# Side-chain swaps in a minibinder for a HicB-like antitoxin

The target is a bacterial protein containing a HicB-like antitoxin domain.

Target sequence: MNYKIDIEQEEDGQYIAEIVELPGVLVYGNSQQEAIAKVQALALRVLADQLEQGELPENHLNLSFVAL

Starting binder sequence: SAREERAERLLRRFGPFIEKLKTIDPSEMPAAILQLKRALGKLVSPEVGAEAVRDLARIQAQPLTNREIAAEVYEVLKKAFQ

Co-folded model of the target and the binder:
Amino acid sequence: MNYKIDIEQEEDGQYIAEIVELPGVLVYGNSQQEAIAKVQALALRVLADQLEQGELPENHLNLSFVAL
Amino acid sequence: SAREERAERLLRRFGPFIEKLKTIDPSEMPAAILQLKRALGKLVSPEVGAEAVRDLARIQAQPLTNREIAAEVYEVLKKAFQ
């Protein structure tokens, strides 16, 4: 497993999802499922940018996401 | 207040990102700022996000060191999360 999704429900009922291994990758969602989907989408965009910039150790990716 | 507590929590979650800005290769700074713009689009209203994007553009137009950029970005986030 490569990335762990940390998810919490805030007092107003919104969920915040974060991937701590990717600093700055966090989102709000109105449900747990929405927050999980949104944070994965953001992470994929960030990783695509990093891959294009040569910032990743490999030139191909094996990814997994798991919600904690 | 709940709003103030949320703002402080969001700022704390961005602490590692701010620290990253201080140490990355300067050639990587445009990509880091793009990543931040993407994240803000998922965290704040379109109006707040647009203002933050304009603030980030002003920061990038200046001949700043990484540490100066990190400090200015922190202030943009502080304002955006209020």

Every structure and outcome below reflects a computational prediction of the interface, and none is a laboratory measurement.

## 1. L34S

The starting design is the current lead. This candidate puts serine in place of its Leu34, a helix 2 residue that only grazes the target's Asp49.

Predicted affinity is about the same, and the lead stays. Ser34 makes no lasting contact, while the binder's Lys42 now sits near the like-charged target Arg45. The leucine seems to contribute little here.

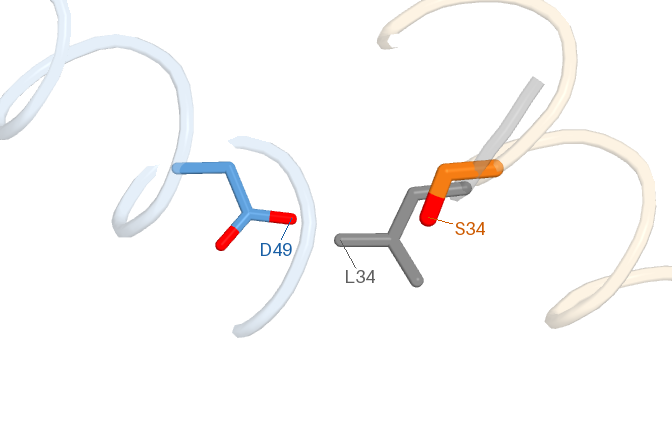
L34S near target Asp49, with the old side chain in gray, the new one in orange and the target residue in blue. In every panel, a dashed line is a polar contact in that particular model; only those that persist from model to model count as bonds in the text.

## 2. L34K

The binder's Leu34, with its light touch on target Asp49, now becomes lysine.

Predicted binding is weaker, so leucine stays. The candidate has no reliable placement on the target, which leaves its contacts unknown. Since serine is tolerated, the trouble may be the added positive charge near the target's Arg45.

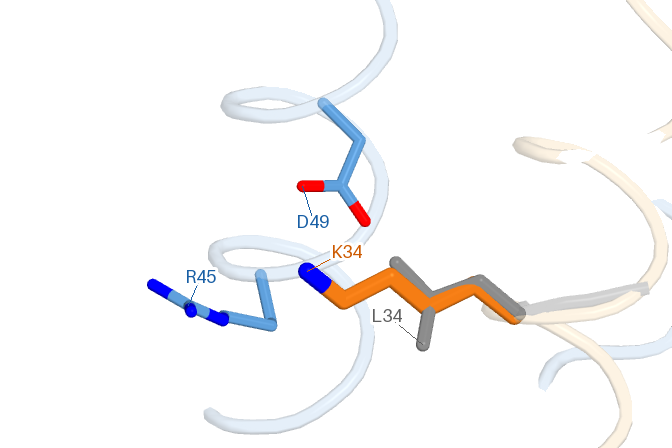
L34K overlaid on the lead's pose, with target Arg45 and Asp49.

## 3. F14I

Phe14, in binder helix 1, rests against the target's Gly24 and Leu26. It is swapped for isoleucine.

The swap is predicted to impair binding and is dropped. No dependable arrangement of the complex emerges. A flat ring can lie closely over the backbone at a glycine, and branched isoleucine, though also hydrophobic, probably covers that surface less well.

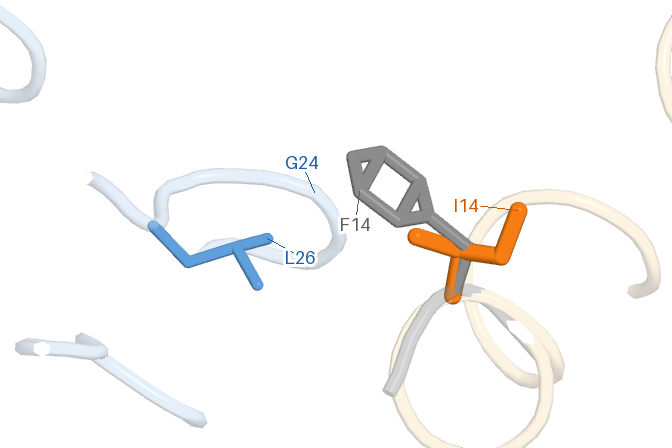
F14I superimposed on the lead's pose, beside target Gly24 and Leu26.

## 4. G49Y

The binder's Gly49 lies in helix 3 and has no consistent contact with the target. This candidate carries tyrosine there.

Predicted binding is essentially unchanged, and the lead keeps glycine. Tyr49 finds no steady partner either, although binder Lys42 again comes close to target Arg45. The position appears to lie outside the interface.

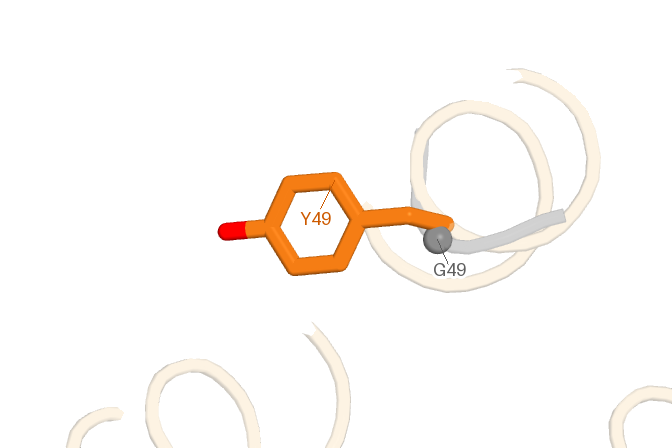
G49Y, with no target residue near enough to be drawn.

## 5. R6H

Arg6, in binder helix 1, leans on Tyr28 in a target strand. Histidine takes its place.

Predicted affinity is lower, and arginine is retained. The binding geometry is too uncertain to assign new contacts. Histidine is shorter and mostly uncharged, so it may reach Tyr28 less easily and lose the attraction to the target's nearby Glu10.

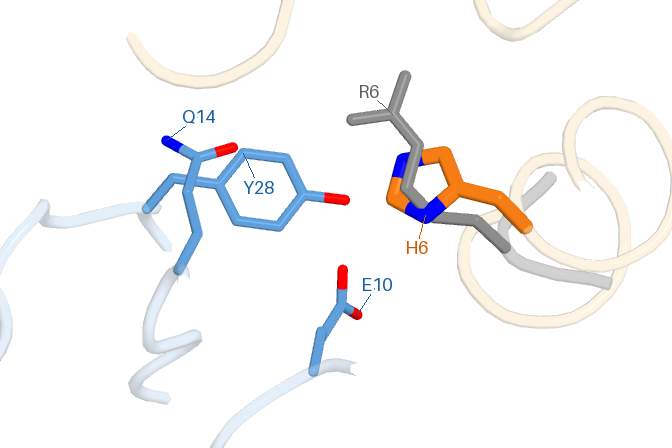
R6H with target Glu10, Gln14 and Tyr28.

## 6. L43F

Leu43, in binder helix 2, nestles against the target strand formed by Leu26, Val27 and Tyr28. Here it becomes phenylalanine.

The candidate's predicted binding is weaker, leaving the lead in place. Its position on the target is unresolved. Both side chains are hydrophobic, so the likely problem is shape: a broad, rigid ring may not fit where leucine does.

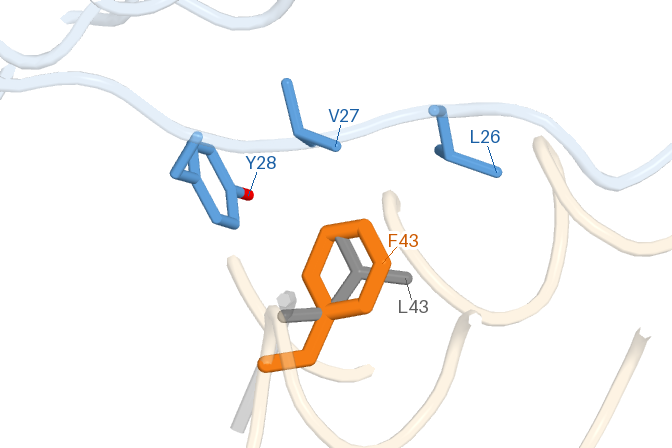
L43F beside target Leu26, Val27 and Tyr28.

## 7. L43Y

Tyrosine now replaces the binder's Leu43, against the same target stretch from Leu26 to Tyr28.

This swap is also predicted to impair binding, and leucine remains. There is no trustworthy complex to inspect. With or without a hydroxyl, an aromatic ring fares worse, which suggests that space against this strand is limited.

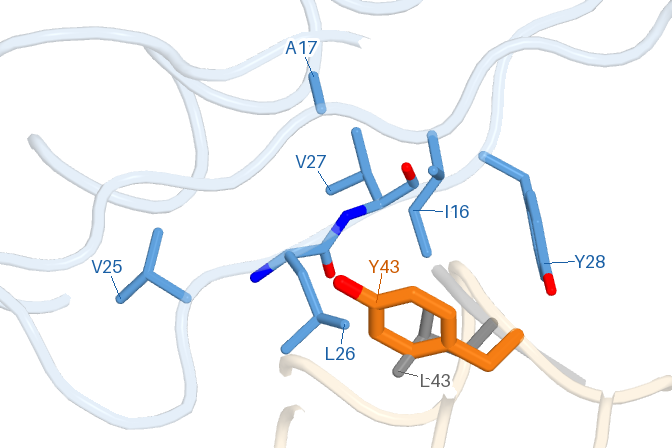
L43Y overlaid on the lead's pose, among target residues including Ile16, Leu26, Val27 and Tyr28.

## 8. R9Y

Arg9, in binder helix 1, forms a salt bridge with the target's Glu10. This candidate swaps it for tyrosine.

Predicted affinity is lower, so the swap is set aside. The binder cannot be placed with confidence. Neutral tyrosine cannot form a salt bridge, and losing that pairing may loosen helix 1 from this acidic part of the target.

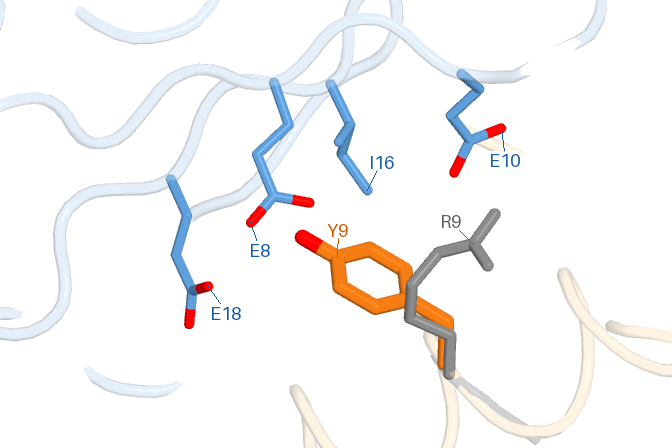
R9Y superimposed on the lead's pose, with target Glu8, Glu10, Ile16 and Glu18.

## 9. R13A

One helical turn along, the binder's Arg13 forms salt bridges with target Glu8 and Glu18 and lies across Ile16 and Leu26. It becomes alanine.

Predicted binding is weaker, and the lead is unchanged. The prediction settles on no clear binding mode. Alanine's methyl group is presumably too short to cover the hydrophobic residues, and it offers the glutamates no polar partner.

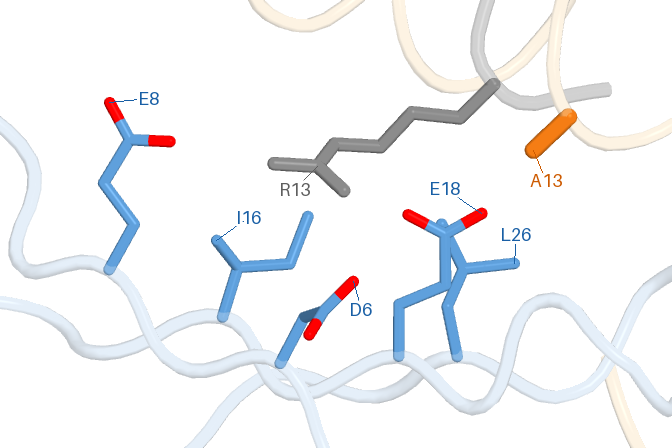
R13A with target Asp6, Glu8, Ile16, Glu18 and Leu26.

## 10. K42E

Lys42, in binder helix 2, touches the target's Val27 and shares a backbone-to-backbone hydrogen bond with its Tyr28. Glutamate replaces it.

Predicted affinity is much higher, and this candidate becomes the current lead. Glu42 still touches Val27 and forms a salt bridge with target Lys38, though the backbone hydrogen bond is gone. The target's Lys38 and Arg45 make this area positive, so reversing the binder's charge probably turns repulsion into attraction.

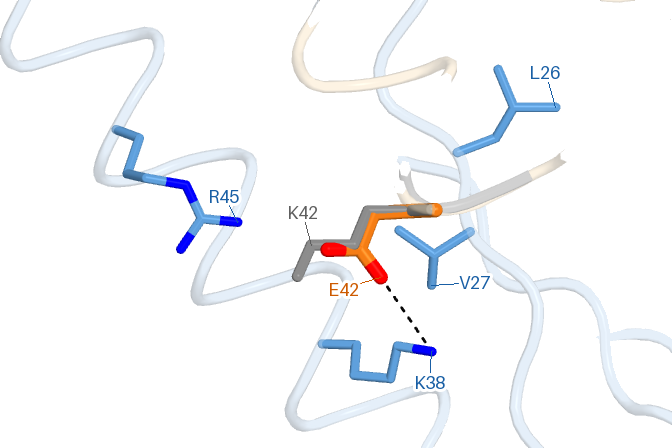
K42E with target Leu26, Val27, Lys38 and Arg45.

## 11. R9M

In the lead, which now carries K42E, the binder's Arg9 makes salt bridges with target Glu10 and Glu11. It is swapped for methionine.

Predicted binding is far weaker, so arginine stays. No reliable bound structure results. Methionine is long and flexible like arginine but uncharged. Together with the tyrosine result, this points to positive charge as what the position needs.

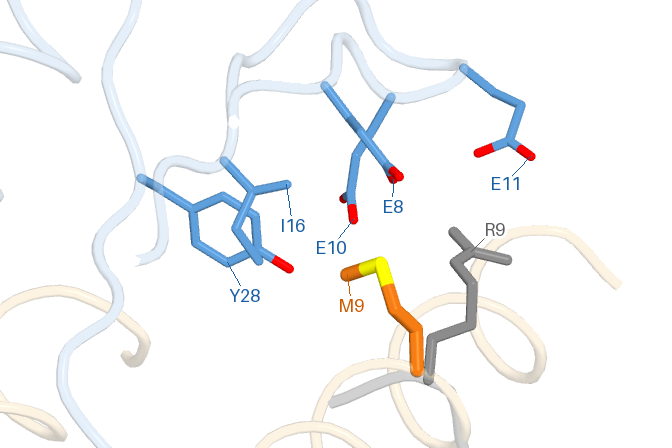
R9M overlaid on the lead's pose, with target residues including Glu8, Glu10 and Glu11.

## 12. R38Y

Arg38, in binder helix 2, rests on the target's Leu42 and like-charged Arg45 and forms a salt bridge with its Asp49. This candidate places tyrosine there.

The swap is predicted to impair binding and is not kept. Tyr38 still touches Leu42 and Arg45, but the salt bridge disappears, as does the contact between binder Pro16 and target Pro23. Pairing with Asp49 apparently outweighs any repulsion from Arg45.

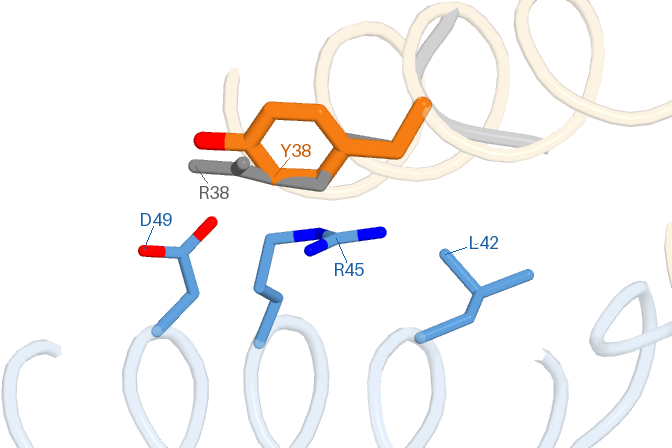
R38Y beside target Leu42, Arg45 and Asp49.

## 13. A39T

Ala39, in binder helix 2, just brushes the target's Gly24, Leu26 and Leu42. It becomes threonine.

This swap is predicted to improve binding, and it joins K42E in the current lead. Thr39 fits against Gly24 and Leu26 and hydrogen bonds to the Gly24 backbone. Nearby, binder Leu34 settles onto target Asp49 and binder Gln35 onto target Val25, while binder Arg38 leaves target Leu42. Threonine likely fills a small gap while giving an accessible backbone group a partner.

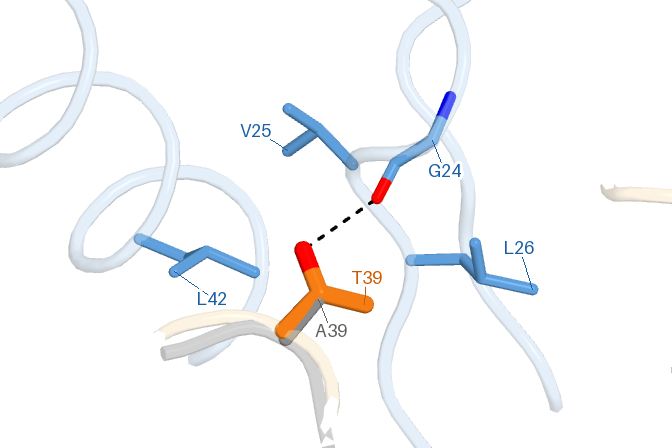
A39T with target Gly24, Val25, Leu26 and Leu42.

## 14. R13N

The binder's Arg13 still pairs with target Glu8 and Glu18 and covers Ile16 and Leu26. This candidate substitutes asparagine.

Predicted affinity is much lower, and the lead stands. Of those partners, Asn13 keeps only Leu26. The binder's Arg6 also loses a salt bridge to target Glu10, and its Thr39 shifts its packing from target Gly24 to Leu42. Asparagine seems too small to cover Ile16 or reach the glutamates.

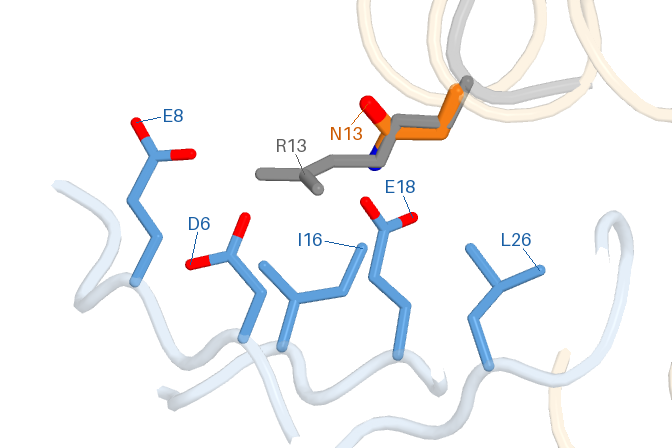
R13N among target Asp6, Glu8, Ile16, Glu18 and Leu26.

## 15. E28T

Glu28, in binder helix 2, lies against Glu55 in a target loop. Threonine takes its place.

Predicted binding is comparable to the lead's, so glutamate stays. Thr28 keeps the Glu55 contact, and binder Arg38 regains its contact with target Leu42. Removing an acid next to another acid brings no clear benefit, perhaps because water screens the charges at this edge of the interface.

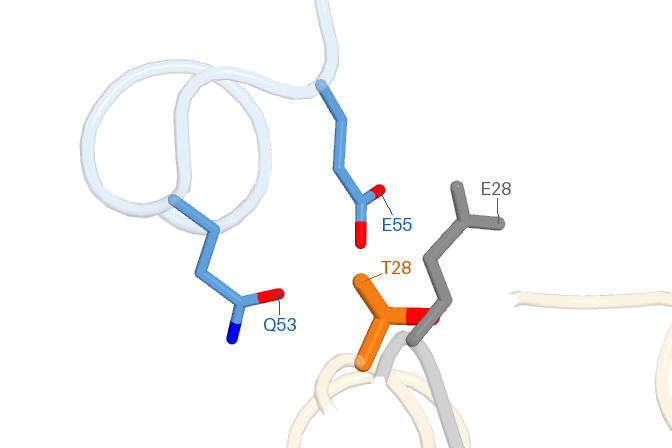
E28T near target Gln53 and Glu55.

## 16. R13H

Histidine now replaces the binder's Arg13, which spans the target's Glu8, Ile16, Glu18 and Leu26.

Predicted affinity is roughly level, and the lead keeps arginine. His13 covers Ile16 and Leu26 and hydrogen bonds to Glu18. The arginine's salt bridges are gone, as is the one between binder Arg6 and target Glu10. Set beside alanine and asparagine, histidine suggests that hydrophobic coverage plus a polar link to Glu18 is enough, even without a full charge.

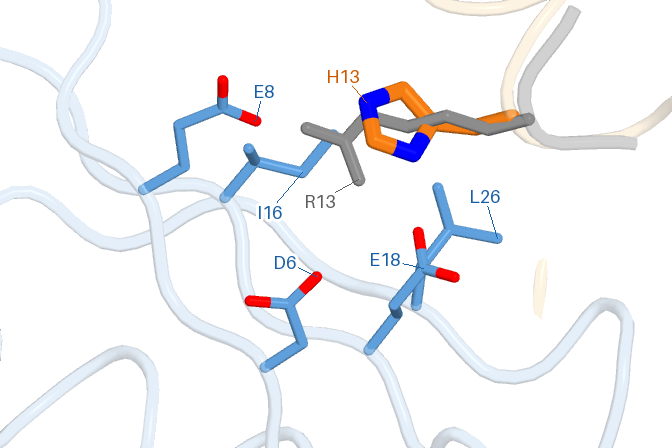
R13H beside target Asp6, Glu8, Ile16, Glu18 and Leu26.

## 17. A31T

Ala31, in binder helix 2, makes only glancing contact with the target's Gln53 and Glu55. It is swapped for threonine.

Predicted binding is stronger, making this candidate the current lead. Thr31 sits against target Asp49, Gln50 and Glu55 and hydrogen bonds to Glu55. A slightly larger side chain with a hydroxyl probably suits this polar surface, which alanine hardly reaches.

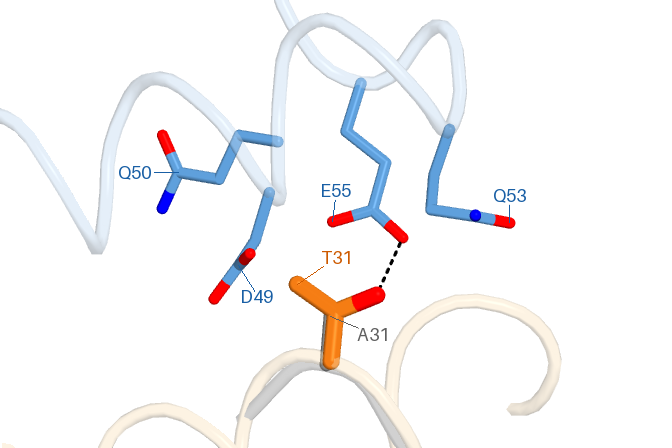
A31T with target Asp49, Gln50, Gln53 and Glu55.

## 18. T39M

The binder's Thr39 hydrogen bonds to the backbone of target Gly24 and touches target Leu26. Here it becomes methionine.

The swap is predicted to impair binding greatly, so threonine stays. Met39 contacts target Gly24, Val25 and Leu42 but makes no hydrogen bond. Binder Leu10 gains contact with target Tyr28, yet several links to the target loop vanish: binder Pro16 leaves Pro23, Phe17 leaves Gly24, and Gln35 loses its hydrogen bond to the Pro23 backbone. The longer side chain may wedge the binder away from this loop.

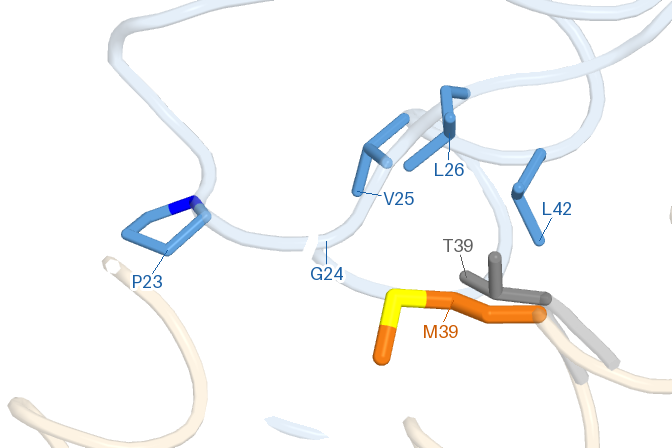
T39M with target Pro23, Gly24, Val25, Leu26 and Leu42.

## What this target wants from a binder

The best design of the series is candidate 17, which combines K42E, A39T and A31T. Its interface is confidently modelled, and its predicted affinity is much higher than the starting design's.

Final binder sequence: SAREERAERLLRRFGPFIEKLKTIDPSEMPTAILQLKRTLGELVSPEVGAEAVRDLARIQAQPLTNREIAAEVYEVLKKAFQ

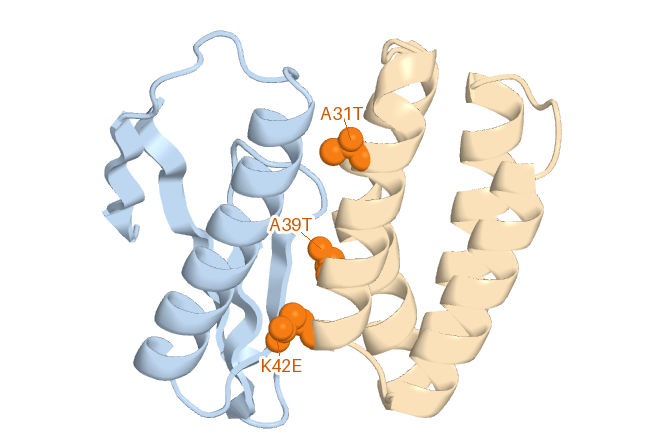
The whole final complex, with the target in pale blue, the binder in pale orange and the side chains that differ from the start as orange spheres.

On binder helix 1, the predictions favor arginine at positions 6, 9 and 13, facing the target's acidic strands. In the final complex, Arg6 forms salt bridges with target Glu10 and Asp12 and hydrogen bonds to Gln14 and Tyr28. Arg9 has no steady contact there, so the case for it rests on the earlier swaps. Position 13 also accepts histidine, which preserves contact with target Ile16, Glu18 and Leu26.

In the center, they favor a close fit to the target stretch from Pro23 to Tyr28. The binder's Phe14, Pro16, Phe17 and Leu43 supply hydrophobic packing, while its Gln35 and Thr39 hydrogen bond to the target's loop backbone.

Along the rest of helix 2, they favor complementary polar groups: Glu42 facing target Lys38 and Arg45, Arg38 facing target Asp49, and Thr31 reaching target Glu55.

The predictions disfavor lysine at binder positions 34 and 42, uncharged replacements at 6, 9 and 38, short side chains at 13, isoleucine at 14, methionine at 39 and aromatic rings at 43. They are largely indifferent to threonine at 28, serine at 34 and tyrosine at 49.